# Side-chain swaps in a nanobody against a RelE/StbE toxin

The target is a bacterial type II toxin-antitoxin system mRNA interferase toxin of the RelE/StbE family.

Target sequence: MYKLDFTQNGFSSLGSLDKNVAQRILNKLKWLISNADEVRHISLRSNLAGLYKFRIGDWRVIYAIDQSRKILTVHKIGHRKDVYAD

Starting nanobody, numbered sequentially along the chain: EVQLVESGGGLVQPGGSLRLSCAASGYTKIIIREGWYRQAPGKGREFVAAINVIDNTNYADSVKGRFTISRDNSKNTVYLQMNSLRAEDTAVYYCAAALSRYGGYDYWGQGTQVTVSS

This is the structural model for those sequences.
């Protein structure tokens, strides 16, 4: 079972969202950590190695995974147009 | 406007239990941290317990093992379950909320009285 964590930027980007959007994202992240070993994690297209994206409607969650410690760390949450690296 | 309303205080005998509730309303951003503080007459406000948006908790040493903080997102309510109450737990209990990870709390409730007396 993975644990969910946030960087400071992750918390700041979560806190910038409308509360209903933020709660929906948190619920989907709880699903993601429960299924982290089975999910195909989608890497970012740019040179941001070690980071993945998770899609929730028009929103994207940028995260890292530490498989040895079983921690998923959210680095940023943003609108799809704002998080596109390419 | 953000409002925090505490309830569940009262008079209880030593060793008894109470559950405090803090209902939050009027906010448009998610609350990152929520907590309980208490103030006995003639003393400063003292930290009791906190919970953040990802359910990490911490407690004052004086209440560890006796008090439990929890959250019900469907009711926008944070609870403080207080067991094995002692006379020194007598205080006005305040709920507090913050929209950021660090710093002080942005919003405070009006408080609920807990009195532990035989």
């Amino acid at each position: 079972m993975y644990k969910l964590d946030f960087t400071q930027n992750g918390f700041s980007s979560l806190g910038s969202l409308d509360k209903n959007v933020a709660q929906r994202i948190l619920n989907k992240l709880k699903w993601l950590i429960s299924n982290a070993d089975e999910v195909r994690h989608i890497s970012l297209r740019s040179n941001l190695a070690g980071l993945y994206k998770f899609r929730i409607g028009d929103w994207r969650v940028i995260y890292a995974i530490d498989q040895s410690r079983k921690i998923l760390t959210v680095h940023k949450i943003g609108h799809r147009k704002d998080v596109y690296a390419d | 406007e953000v409002q925090l309303v505490e309830s569940g205080g009262g008079l209880v005998q030593p060793g008894g239990s109470l559950r405090l509730s803090c209902a939050a309303s009027g906010y448009t951003k998610i609350i990152i941290r929520e907590g309980w503080y208490r103030q006995a007459p003639g003393k400063g406000r003292e930290f009791v317990a906190a919970i953040n948006v990802i359910d990490n908790t911490n407690y004052a040493d004086s209440v560890k093992g006796r008090f439990t903080i929890s959250r019900d997102n469907s009711k926008n309510t944070v609870y403080l379950q207080m067991n094995s109450l002692r006379a020194e737990d007598t205080a006005v209990y305040y709920c507090a909320a913050a929209l950021s990870r660090y710093g002080g709390y942005d919003y405070w409730g009006q408080g609920t009285q807990v009195t532990v007396s035989s």

All structures and binding outcomes here are computational estimates, and none has been measured.

## Trial 1

K29→L + I30→L, made on the starting design as template, gives a far poorer predicted binder. In the template's CDR1, K29 lies against target S16 and hydrogen-bonds to its backbone, while I30 rests on target L14 and A22. The variant has no reliable docked position. Leucine cannot donate lysine's side-chain hydrogen bond, and it branches differently from isoleucine, so either swap could be responsible.

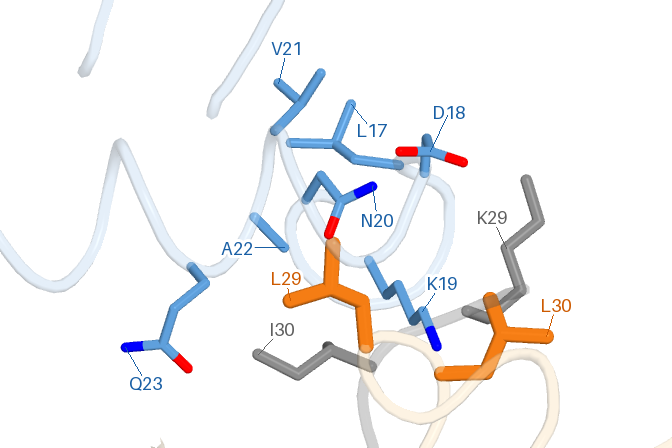
Binder swaps K29→L + I30→L overlaid on the template pose near target L17, K19 and A22, with old side chains gray, new ones orange and target residues blue. The close-ups each come from a single predicted structure, whose polar contacts are dashed; only those that persist from model to model count as bonds in the text.

## Trial 2

T28→V + I54→Y ranks far worse. The template's T28, in CDR1, shares a backbone-to-backbone hydrogen bond with target K19. Its I54, in CDR2, sits on a hydrophobic patch of target L4, F6 and F11. After the swaps, the binder cannot be placed with confidence. Valine retains the backbone groups, so crowding by tyrosine is a plausible cause, though the loss of threonine's hydroxyl may also matter.

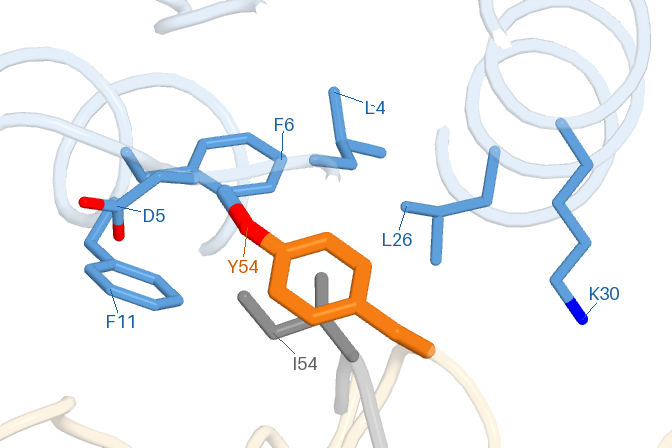
Binder swap I54→Y with target L4, F6 and F11.

## Trial 3

Y27→E + T28→D is predicted to be strongly deleterious. Both original CDR1 residues hydrogen-bond through their backbones to target K19, and Y27 also leans on it. Acids might seem natural partners for a lysine, yet no dependable pose emerges. This stretch may rely more on loop shape and close fit than on charge pairing.

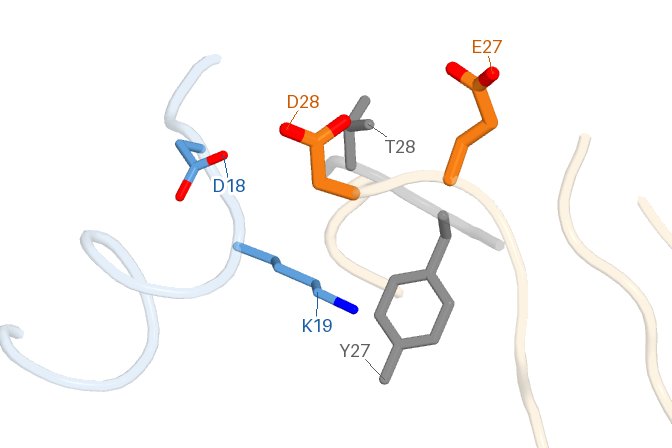
Binder swaps Y27→E + T28→D overlaid on the template pose beside target D18 and K19.

## Trial 4

Y27→W + D55→W is predicted to be neutral, and the template stays. W27 only grazes target K19, without the hydrogen bond that Y27 makes. In CDR2, W55 settles against target K30, which D55 hardly reaches. An indole ring can cover the hydrocarbon part of a lysine, so a gain here may offset a loss in CDR1.

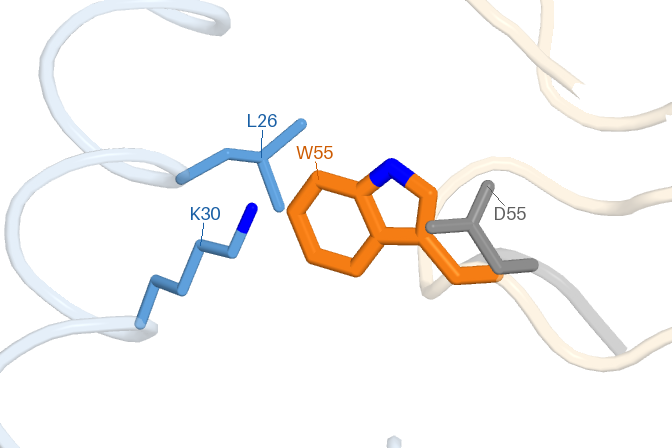
Binder swap D55→W with target L26 and K30.

## Trial 5

With I30→D alone, the design ranks far worse. The isoleucine's contact with target L14 and A22 gives way to an uncertain pose. Aspartate is shorter and costly to strip of water, which probably suits this nonpolar helical surface poorly.

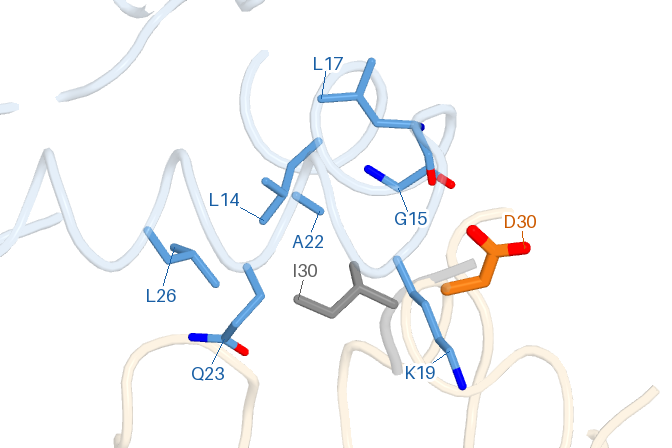
Binder swap I30→D overlaid on the template pose near target L14, K19 and A22.

## Trial 6

I30→Y is far inferior by the score. Tyrosine offers more surface than isoleucine to target L14 and A22, but the complex has no convincing arrangement. A long, flat ring may not fit where a compact branched chain does.

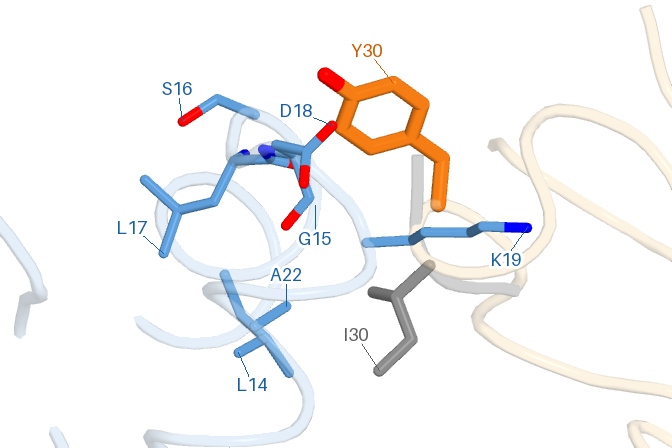
Binder swap I30→Y overlaid on the template pose near target L14, G15 and A22.

## Trial 7

I30→W makes a much poorer predicted binder. Again, no trustworthy pose replaces the fit of I30 against target L14 and A22. Tryptophan is largely hydrophobic, so the result suggests that this site selects for size and shape as well.

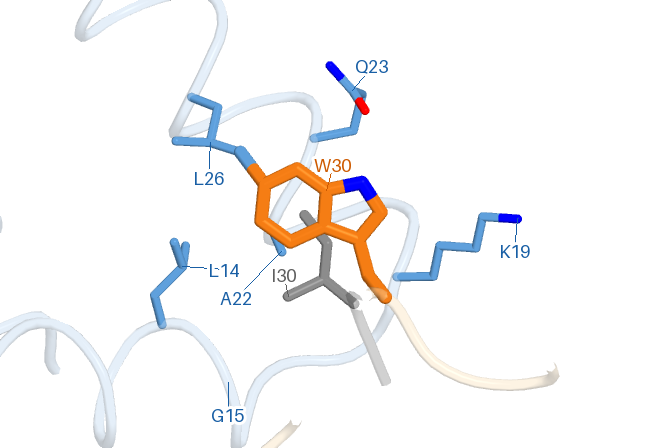
Binder swap I30→W with target L14, A22 and L26.

## Trial 8

I32→T ranks worse. In CDR1, I32 presses against target F11, whereas T32 merely brushes F11 and G15. The binder's R101 also leaves F11, although I30 picks up target K19 and I54 picks up target D5. Threonine keeps the branching but is smaller and more polar, and likely covers this nonpolar surface less well.

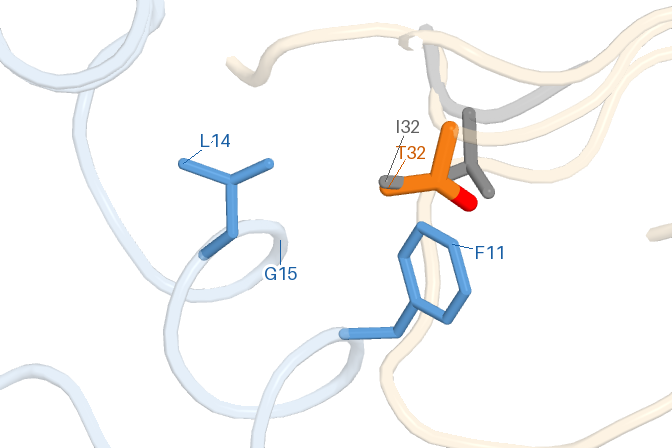
Binder swap I32→T with target F11, L14 and G15.

## Trial 9

For Y27→D + Y102→H, the predicted effect is strongly deleterious. The template holds target K19 with Y27 and meets target Q8 with Y102 in CDR3. With smaller, more polar residues at both positions, the docking becomes unreliable. An acid at 27 again accompanies a steep drop, but neither trial tests it alone.

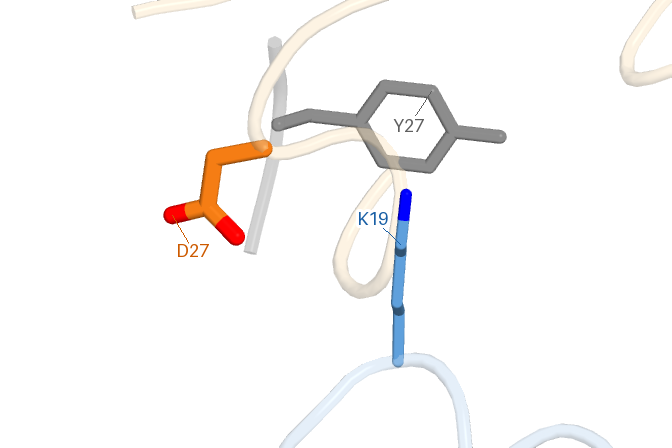
Binder swap Y27→D overlaid on the template pose beside target K19.

## Trial 10

K29→W + V53→Y is far inferior by the score. K29 supplies the hydrogen bond to the backbone of target S16, and V53 in CDR2 nestles against target F11 and L14. The variant yields no clear binding mode. Large rings could crowd either site, and their effects cannot be separated.

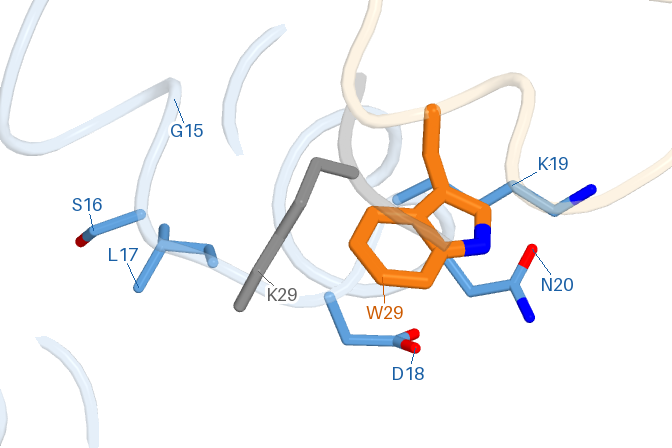
Binder swap K29→W overlaid on the template pose along target G15 to N20.

## Trial 11

I32→L gives a better predicted binder and becomes the template. Where I32 contacts only target F11, L32 spans F11, L14 and G15. Elsewhere, binder K29 gains target L17, I54 gains D5 and Y102 gains F11, while R101 loses F11.

Leucine branches one carbon farther from the backbone, which may let it reach the helix surface left open by G15's lack of a side chain. Together with the threonine result, this suggests that position 32 benefits from nonpolar reach.

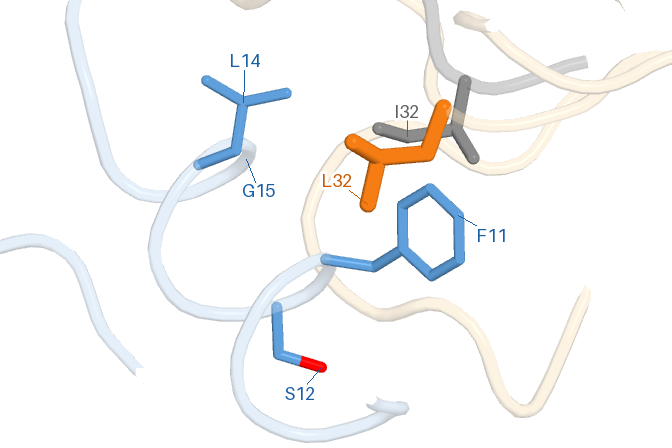
Binder swap I32→L with target F11, L14 and G15.

## Trial 12

V53→A + N56→A ranks worse than the new template. V53 lies on target F11, but A53 just skims L26. N56's faint contact with target D5 disappears. Binder I54 also loses F11 and D5, and K29 loses L17. Trimming the valine may loosen CDR2 around F11, although a contribution from position 56 cannot be excluded.

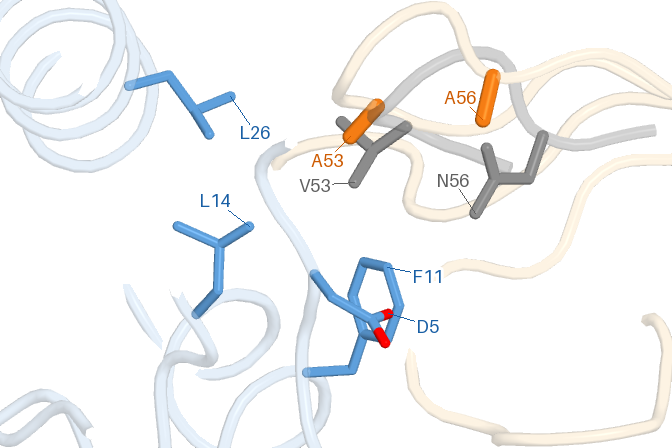
Binder swaps V53→A + N56→A with target D5, F11 and L26.

## Trial 13

Y27→V + Y102→D produces a poorer predicted binder. V27 lacks the tyrosine's hydrogen bond to target K19 and scarcely meets that residue. D102 makes no lasting contact, whereas Y102 covers target Q8 and F11. Binder L32 loses target L14, V53 gains it, and framework N76 forms a hydrogen bond to K19. These adjustments apparently do not make up for the two missing rings.

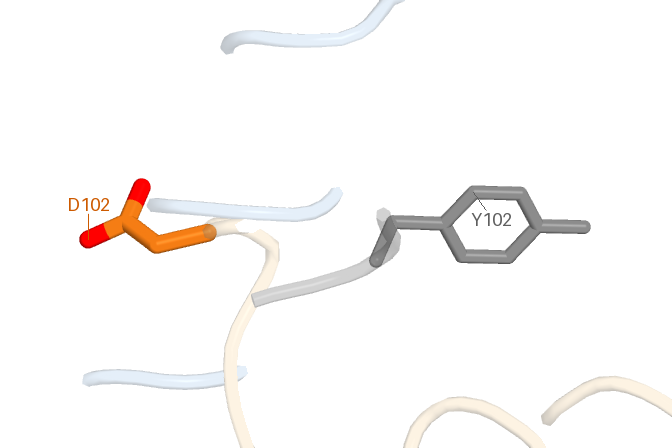
Binder swap Y102→D, with the old binder overlaid on the new pose and no target residue close enough to draw.

## Trial 14

K29→R + S100→D ranks about level with the template and is not carried forward. R29 keeps the contact and backbone hydrogen bond with target S16 and adds a bond to the G15 backbone, but gives up L17. In CDR3, D100 is as marginal to target S12 and G15 as S100 is. A long, positive hydrogen-bond donor seems to suit position 29, next to the carbonyls at the end of a target helix.

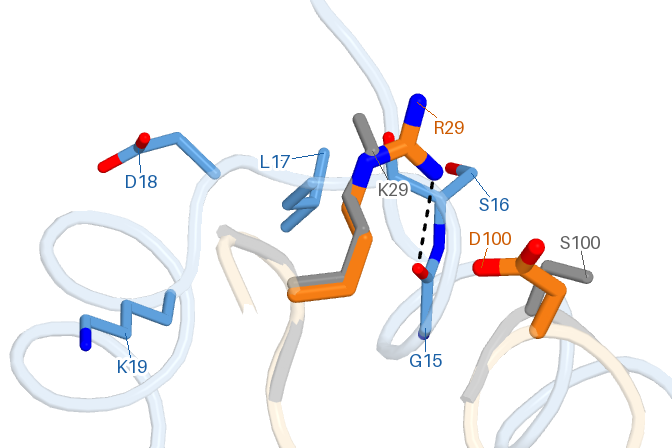
Binder swaps K29→R + S100→D with target G15, S16 and L17.

## Trial 15

N52→D + R101→Y is superior by the score, and both swaps enter the template. In CDR3, R101 only skirts target S12, while Y101 sits against F11. In CDR2, D52 drops the slight contact that N52 has with F11. Three other contacts go: binder K29 with target L17, L32 with F11, and I54 with D5. The new pairing of aromatic rings is a plausible source of the gain, but neither swap is tested alone.

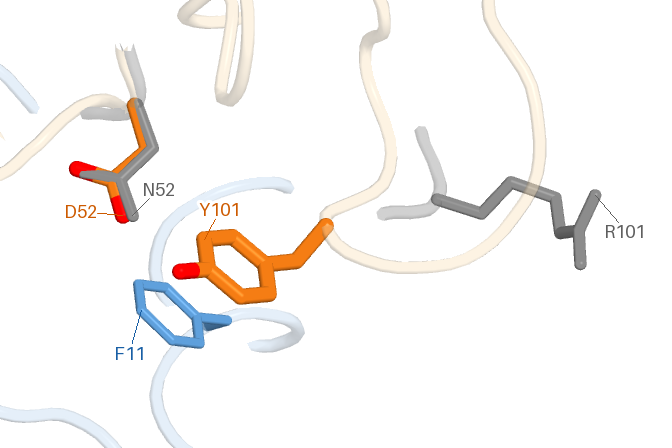
Binder swaps N52→D + R101→Y near target F11, with the old binder overlaid on the new pose.

## Trial 16

I30→F ranks far worse. In the current template I30 fits against target K19 and A22, and with phenylalanine the pose is no longer credible. This ring has no polar group, which strengthens the inference that bulk and shape also count against tyrosine and tryptophan here.

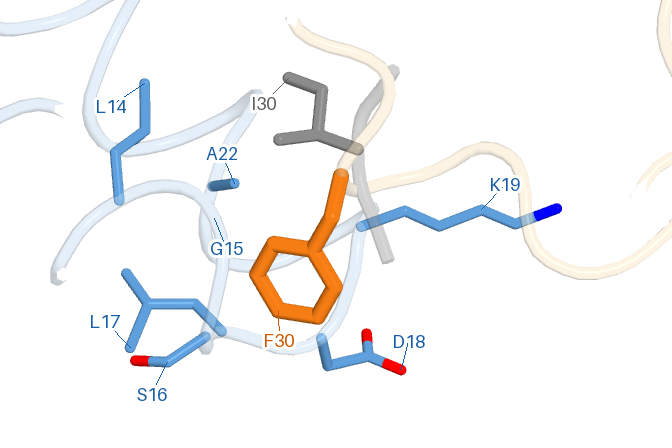
Binder swap I30→F overlaid on the template pose near target L14, K19 and A22.

## Trial 17

Y101→E is predicted to be strongly deleterious. E101 still lies against target F11, as Y101 does, but binder I30 loses target K19, L32 loses G15 and I54 loses F11. A carboxylate is probably a poor neighbor for the phenyl ring, and the interface appears to loosen across the other loops. Keeping a contact does not guarantee suitable chemistry.

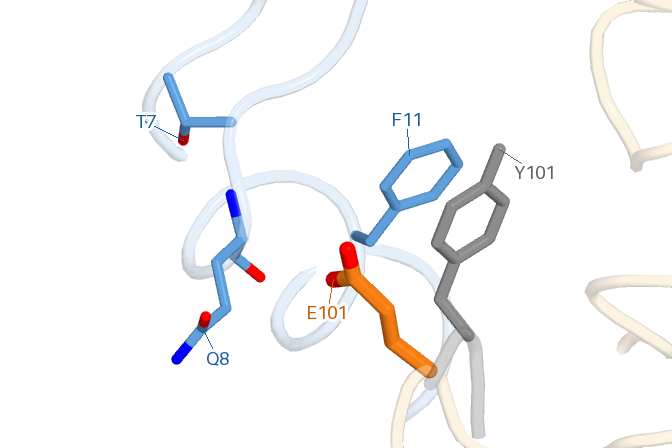
Binder swap Y101→E with target T7, Q8 and F11.

## The resulting design

The best design comes from trial 15 and carries I32→L + N52→D + R101→Y. It is a far better predicted binder than the start, with moderate confidence in the modelled interface.

Final sequence: EVQLVESGGGLVQPGGSLRLSCAASGYTKIILREGWYRQAPGKGREFVAAIDVIDNTNYADSVKGRFTISRDNSKNTVYLQMNSLRAEDTAVYYCAAALSYYGGYDYWGQGTQVTVSS

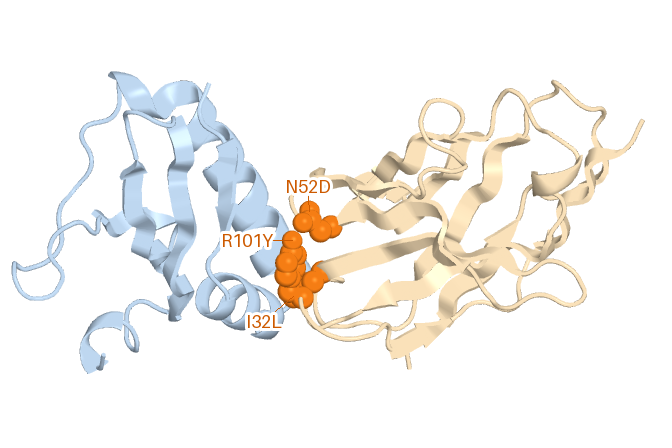
The whole final complex, with the target pale blue, the binder pale orange and side chains that differ from the start shown as orange spheres.

## What this target wants

The predictions favor nonpolar and aromatic cover around target F11. Binder V53, I54 and Y101 surround that ring, with I54 extending to target L4 and F6, and Y102 resting on target Q8. Next to this cluster, binder position 32 does best with leucine, which lies over target G15.

Along the neighboring loop and helix, the predictions favor a closely fitted CDR1. Binder Y27 and T28 hold target K19 through backbone hydrogen bonds, and position 29 suits lysine or arginine as a donor to the target S16 backbone. Position 30 favors isoleucine against target K19 and A22. Framework N73 adds a contact with target Q23.

The clearest things to avoid are rings or aspartate at binder position 30, glutamate at 101 and threonine at 32. Paired swaps also argue, less firmly, against acids at 27, 28 and 102, large rings at 29, 53 and 54, and alanine at 53. Peripheral positions 55 and 100 appear more tolerant, though their swaps come with no net predicted gain.